Q: The target is UPF0102 protein FKZ61_12775 from Chloroflexota, or possibly one domain of it: MPRDPRRSLGKTGEDLAAAHLTEAGLTILDRNWRCPAGEIDLVAQEMAPDFSRNGEPTPWLVLVEVRTRRGTHFGTALQSVTPRKQAKLREVAEHYVQQQGWTGPWRIDVVAIQMDRQGRLQAVEHIRHAVGGI

The starting minibinder is: MSRRLREFQEEYDELREDFREEIRENGGKNLKEILRKYIKKFKKLMKKFLSKGDEDLLKEMEKELKTVDDSDGLFAVMDYFVRKYLRRKRR

Backbone model:
């Protein structure tokens, strides 16, 4: 028997987001990372310009919130992340950065995965720098 | 969090959202103009909240803003300096 579609949808959406990020050249470092303040769906790394070094490539830590949706959506992925959720993501991201001793650049992205009723990928929306670093 | 810091965060969040919306609607045509506009707005915001002891931060910020040539770059620079400012004020 297949598992509860809602449970499968969550795992499937995260897997699709990880695959999307990997195909885009990012390396997945962690999944479902947790601390007392909350959790991060995916953590990845990407080589991207460092604004402080004349654009020389440097590793960026990318903390990713995954949103999974079925059916028709008209809003952006960012509209689906409430101010309360954004504040939580910022707090958890600071914990991750501190625990890793990370001194380089980092950001919070949102990846929205649109699926049909069979769980097939219909669209990916990747909002880079989705949540401000405050 | 103090009232001044809350005000700063709210103004930055609004500036950030306005920038994202303008890039979404017009970034393909007017990227350089939009970047120039929001760099100016960001400098003004930071100057409103910086004190005399923060002139080194302002100088560093203006240097890094000169390197910005796309929306990702502006988001990165703004978030970096906002983060740095907040860390100073929490001491």
């Amino acid at each position: 028997m297949p598992r509860d579609p809602r449970r499968s949808l969550g795992k499937t959406g995260e897997d699709l987001a990880a695959a999307h990020l990997t195909e885009a050249g990012l390396t997945i470092l962690d999944r479902n990372w947790r601390c007392p303040a909350g959790e991060i769906d995916l953590v990845a790394q990407e080589m991207a310009p460092d604004f402080s070094r004349n654009g020389e490539p440097t590793p960026w830590l990318v903390l990713v919130e995954v949103r999974t949706r079925r059916g028709t959506h008209f809003g952006t992925a960012l509209q689906s992340v409430t101010p309360r959720k954004q504040a939580k993501l910022r707090e958890v991201a600071e914990h991750y950065v501190q625990q890793q001793g990370w001194t380089g650049p980092w950001r919070i992205d949102v990846v929205a995965i649109q699926m049909d009723r069979q769980g097939r990928l219909q669209a990916v929306e990747h909002i880079r720098h989705a949540v401000g670093g405050i | 969090m103090s009232r001044r810091l809350r005000e700063f965060q709210e103004e930055y969040d609004e500036l950030r959202e306005d920038f994202r919306e303008e890039i979404r609607e017009n970034g393909g045509k007017n990227l350089k103009e939009i970047l120039r506009k929001y760099i100016k707005k960001f400098k003004k915001l930071m100057k409103k909240f910086l004190s005399k002891g923060d002139e080194d931060l302002l100088k560093e910020m203006e240097k890094e803003l000169k390197t910005v040539d796309d929306s990702d770059g502006l988001f990165a620079v703004m978030d970096y300096f906002v983060r740095k400012y907040l860390r100073r004020k929490r001491r």

A: Every structure and binding outcome here is a computed prediction, not a measurement.

Q: Is predicted binding lower or higher after R83→A?

A: Lower. R83, in the binder's third helix, lies against target W106, and alanine is probably too short to cover that ring. The mutant has no reliable pose, and the starting design remains the parent sequence.

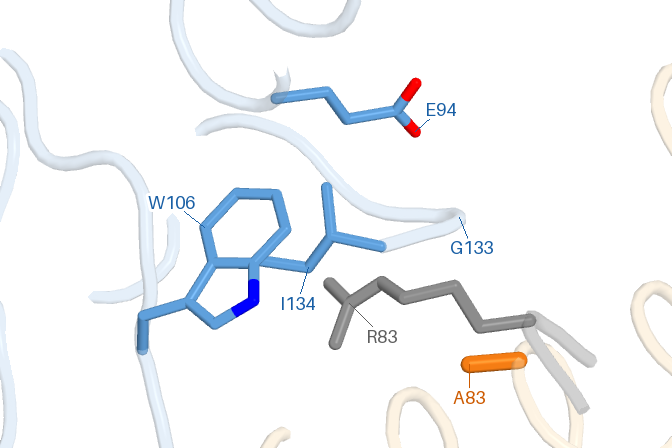
R83→A near target E94, W106, G133 and I134, with the old side chain gray, the new one orange and target residues blue. In every panel, a dashed line is a polar contact in that particular model; only those that persist from model to model count as bonds in the text.

Q: Any predicted binding penalty from R16→V + F75→N?

A: None, and no bonus either. In the first helix, position 16 loses its hydrogen bond to the target's H129 backbone and its contact with G132. In the third, N75 keeps touching H129 and bonds to the target's R128 backbone. The pose shifts, taking binder R20 off target L78 and pairing binder R24 with target E125. Gains may offset losses, and the parent sequence stays.

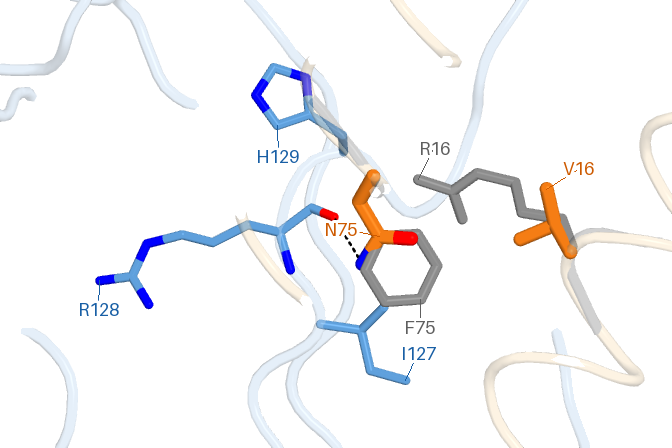
R16→V + F75→N near target I127, R128 and H129, with the old binder laid onto the new pose.

Q: What's the binding verdict on Q9→I + D72→S?

A: Unfavorable: much weaker predicted binding, with no dependable pose. Binder Q9 only grazes target R90 and I134, whereas D72 rests against target H129 and forms a salt bridge with R128. Losing that charge is a plausible cause, though the changes are not separated.

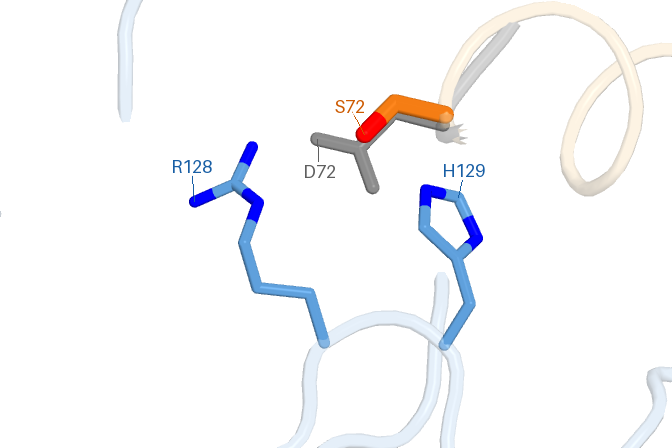
D72→S beside target R128 and H129, laid onto the parent's pose.

Q: Would R16→E + L86→F disrupt binding to the target?

A: Yes, severely, in the prediction, and the pose becomes uncertain. Glutamate cannot donate the hydrogen bond that binder R16 gives the target's H129 backbone, and phenylalanine may be too bulky where L86 meets target I134.

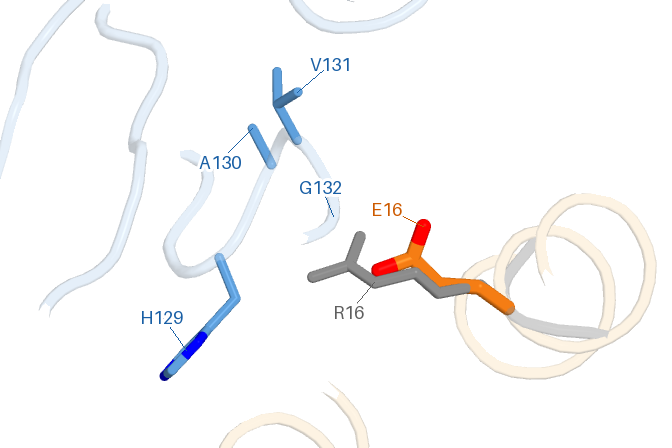
R16→E beside target H129 through G132, laid onto the parent's pose.

Q: Can you tell me whether R16→A + D79→Y improves or worsens binding?

A: It is predicted to worsen it greatly, leaving no clear placement. Alanine gives up R16's backbone bond, while tyrosine may crowd target G132 and G133, which binder D79 only brushes.

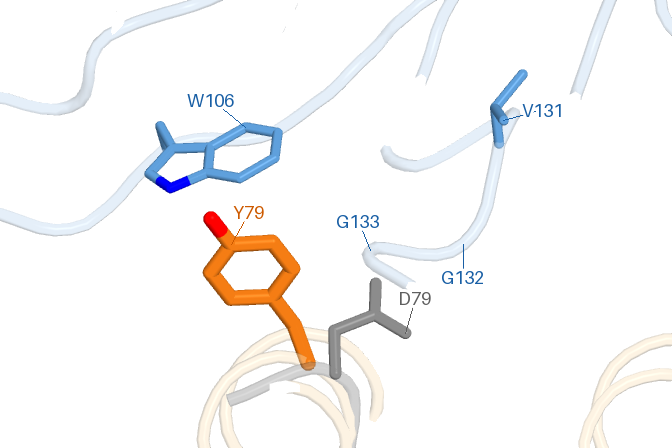
D79→Y near target W106 and V131 through G133, laid onto the parent's pose.

Q: Is predicted binding lower or higher after D72→H + L86→M?

A: Much lower, without a trustworthy pose. Histidine lacks the negative charge that pairs with target R128. Methionine stays hydrophobic but may fit target I134 differently, so either change could contribute.

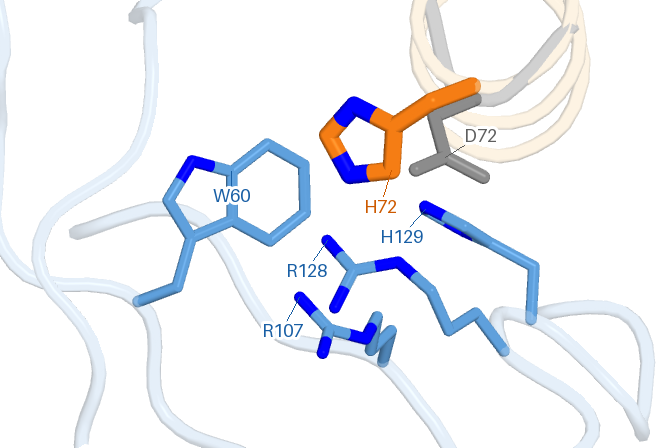
D72→H near target W60, R107, R128 and H129, laid onto the parent's pose.

Q: Any predicted penalty from D13→E + R83→K?

A: Yes, a large one, although both charges are preserved, and no pose is well supported. Binder D13 has no consistent target contact in the parent sequence. Lysine lacks arginine's flat guanidinium group, which may matter against target W106.

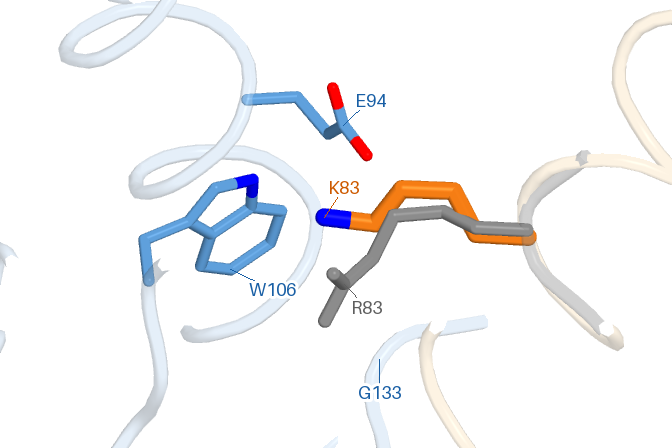
R83→K near target E94, W106 and G133, laid onto the parent's pose.

Q: What's the verdict on R16→K + A76→K?

A: Unfavorable: far weaker computed binding and an unresolved pose. Binder A76 nestles against target F51 and W60, where a long, charged side chain probably fits poorly. Lysine may also fail to reproduce R16's backbone bond.

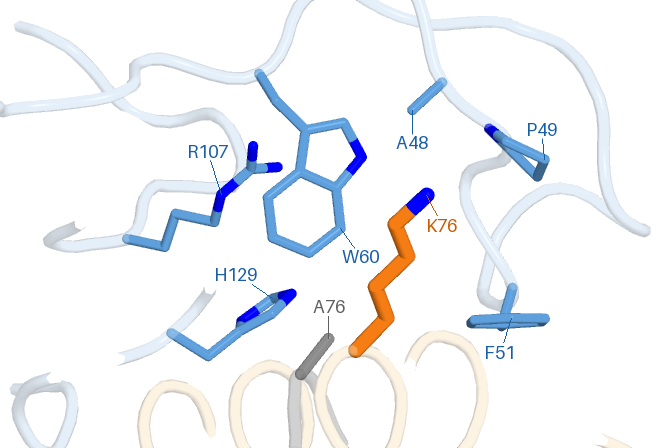
A76→K near target F51, W60, R107 and H129.

Q: Would Q9→P + R83→H disrupt binding?

A: Yes, predicted binding falls sharply, with no convincing pose. Proline could distort the binder's first helix, and histidine may not reach across target W106 as arginine does.

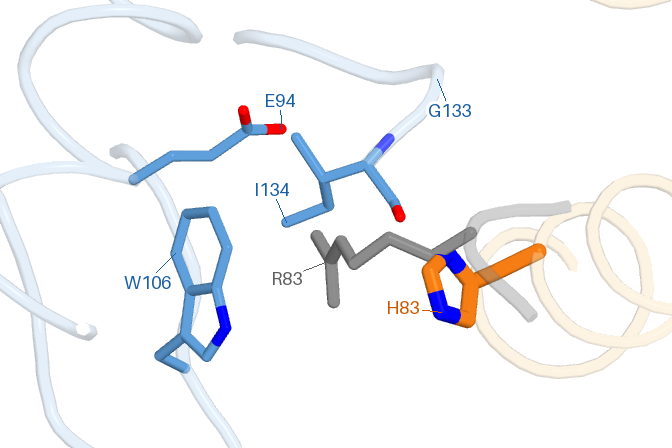
R83→H near target E94, W106, G133 and I134.

Q: Can you tell me whether E64→L improves or worsens binding?

A: It improves predicted binding greatly. In the binder's second helix, E64 touches target S52, while leucine meets neighboring F51. A hydrophobic side chain probably suits that aromatic ring better than a charged one. Elsewhere, binder Q9 gains a hydrogen bond to the target's I134 backbone, and D13 a salt bridge with target R90. This mutant becomes the parent sequence.

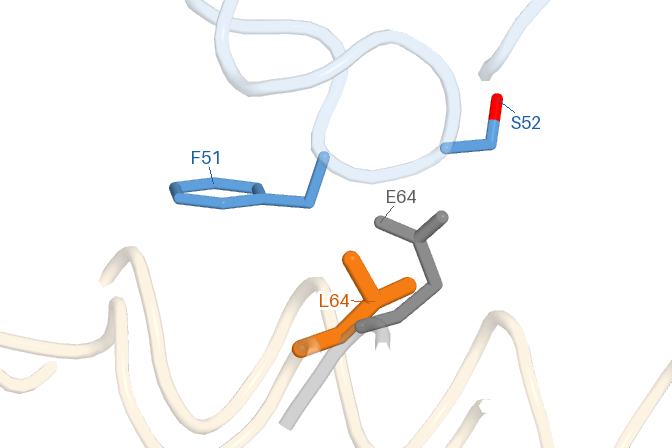
E64→L beside target F51 and S52.

Q: Is predicted binding lower or higher after D13→E + Y80→P?

A: Much lower. Binder E13 touches target I134 instead of pairing with R90, so charge alone does not preserve the bridge. Proline loses Y80's contact with target S52 and may bend the third helix. Binder R83 also loses a hydrogen bond to the target's W106 backbone.

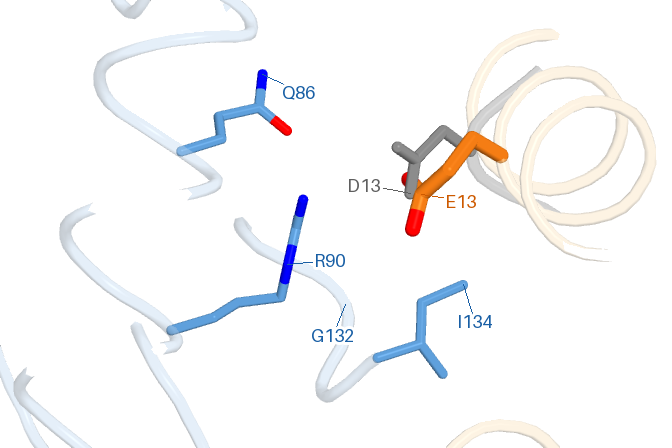
D13→E near target Q86, R90, G132 and I134.

Q: Any predicted penalty from D72→K + Y80→F?

A: Yes, a heavy one, and the binder has no settled placement. Lysine puts a positive charge beside target R128, likely turning attraction into repulsion. Removing Y80's hydroxyl near target S52 seems milder, but is not tested alone.

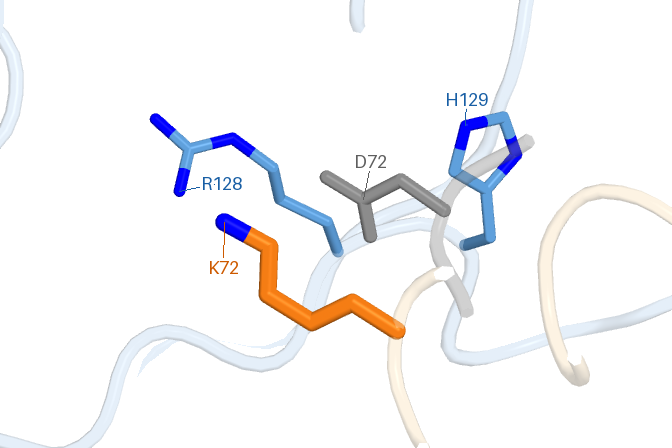
D72→K beside target R128 and H129.

Q: What's the verdict on L64→F + A76→R?

A: Unfavorable: much weaker in the model. Binder F64 still meets target F51, and R76 still meets F51 and W60, but Q9 loses its bond to target I134 and D72 packs less against target R128. The extra bulk may strain the fit, though the contacts do not fully explain so large a drop.

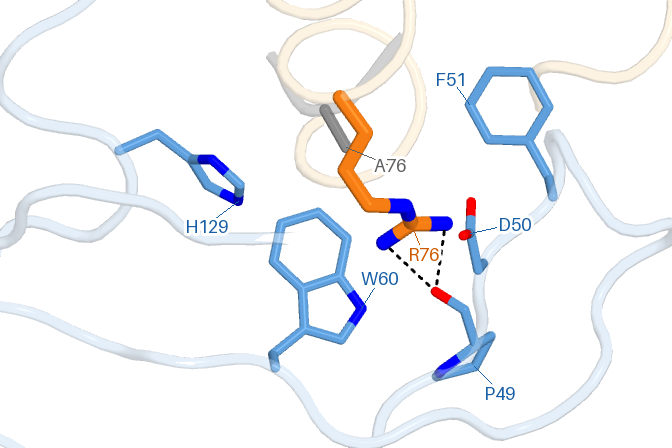
A76→R near target P49, D50, F51, W60 and H129.

Q: Would L64→N + D72→S disrupt binding?

A: Yes, a major disruption is predicted, with no credible pose. The mutant gives up both the hydrophobic side chain beside target F51 and the charge facing target R128, and their costs cannot be separated.

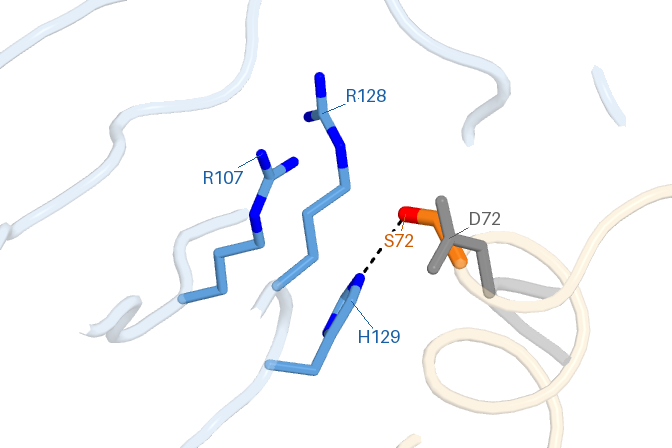
D72→S near target R107, R128 and H129.

Q: Can you tell me whether Q9→I + G53→S improves or worsens binding?

A: It improves predicted binding. Position 9 trades its contact with target R90 and hydrogen bonds to the G132 and I134 backbone for hydrophobic contact with I134. Binder Y12 shifts onto I134 too, and D79 settles against target G132 and G133. Position 53, in a binder loop, makes no lasting target contact either way, but could affect the fold, so neither change gets sole credit. Q9→I fares poorly alongside D72→S in the starting design, so its context seems to matter. Both changes join the parent sequence.

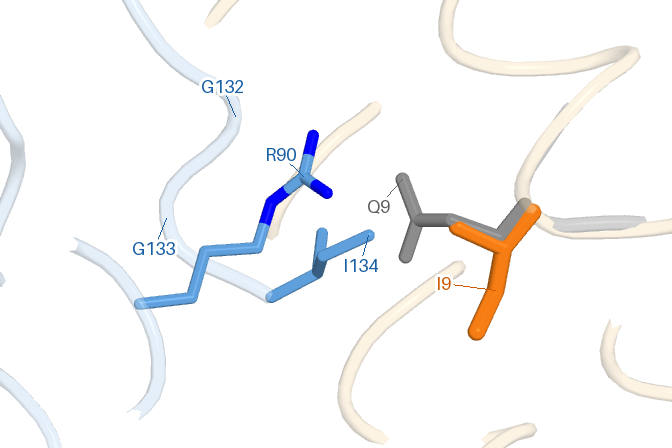
Q9→I near target R90, G132, G133 and I134.

Q: Is predicted binding lower or higher after Y12→F + G73→D?

A: Much lower. Binder F12 loses tyrosine's contact with target I134, and D73 presses a charge against target F51, which glycine only skims, probably a poor match. The salt bridge from binder D13 to target R90 and the bond from D79 to the target's G133 backbone also disappear.

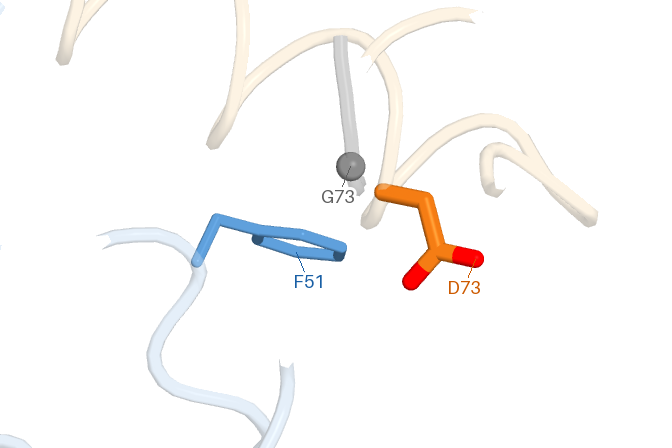
G73→D beside target F51.

Q: Any predicted penalty from D13→T + R20→L?

A: Yes, a penalty. Threonine loses the salt bridge with target R90. Binder L20 keeps arginine's contacts with target L78 and I127, but cannot make its hydrogen bonds to the R128 and H129 backbone. Those polar links seem to add something that packing does not replace.

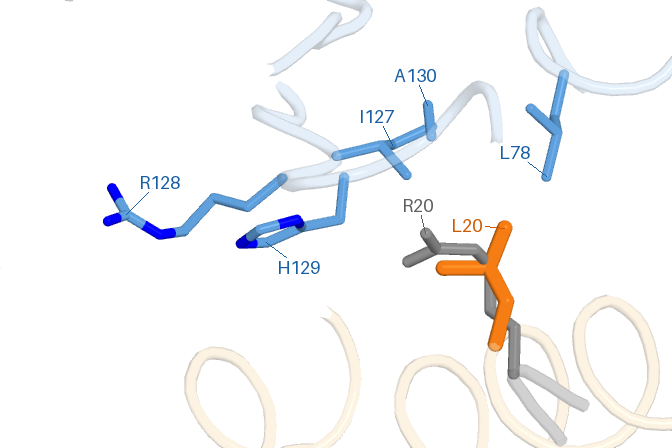
R20→L near target L78 and I127 through A130.

Q: What's the verdict on R24→V + A76→G?

A: Unfavorable: weaker predicted binding. Binder position 24 switches from target T76 to L78, while G76 makes only faint contact with target F51, W60 and H129. Removing the methyl group may leave a gap and loosen the helix.

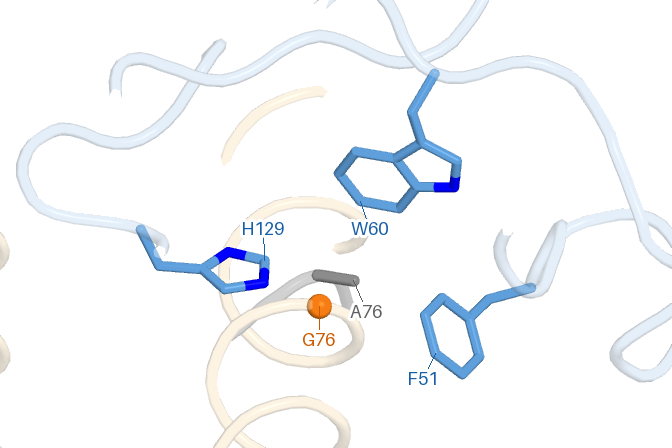
A76→G near target F51, W60 and H129.

Q: Would I23→V + A76→G disrupt binding?

A: Yes, modelled binding weakens. Binder position 23 has no regular target contact before or after, and G76 again only brushes the target's aromatic rings. Binder D79 also packs less against target G133 and I134. The shared glycine is the likelier cause in both mutants, though it is never tested alone.

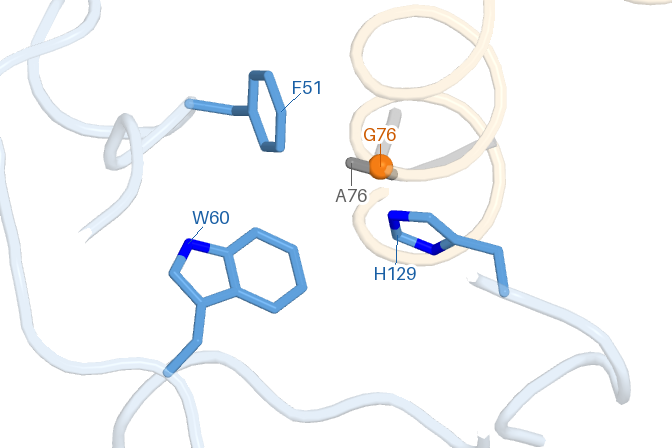
A76→G, from the mutant with I23→V, beside target F51, W60 and H129.

Q: Which design is best overall?

A: The one carrying Q9→I + G53→S + E64→L, which has a confidently modelled interface and is predicted to bind far better than the start. Its sequence is: MSRRLREFIEEYDELREDFREEIRENGGKNLKEILRKYIKKFKKLMKKFLSKSDEDLLKEMEKLLKTVDDSDGLFAVMDYFVRKYLRRKRR

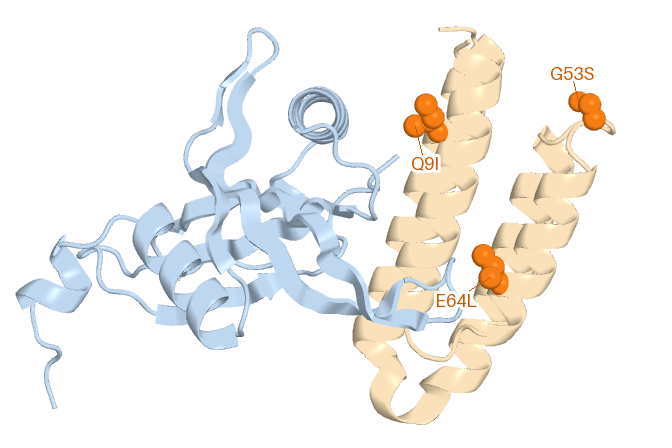
The final complex, with the target pale blue, the binder pale orange and side chains that differ from the start as orange spheres.

Q: What does this target want from a binder?

A: The predictions favor gripping the target's terminal stretch, R128 through I134, with the binder's first and third helices. Binder R16, R20, D79 and R83 hydrogen-bond to its backbone, with R83 also covering target W106. Binder I9, Y12, V82 and L86 give target I134 a largely hydrophobic surround, and aspartates at 13 and 72 pair with target R90 and R128.

Near target F51 and W60, they favor modest nonpolar side chains such as binder A76 and V77. Leucine at 64 gives the only isolated gain, although it is not among the final model's main contacts.

They disfavor replacing R83 or D72, making position 76 larger or smaller, putting charge against target F51, and placing proline in the helices. Most of these warnings come from paired changes, so they are less certain than the predicted cost of R83→A.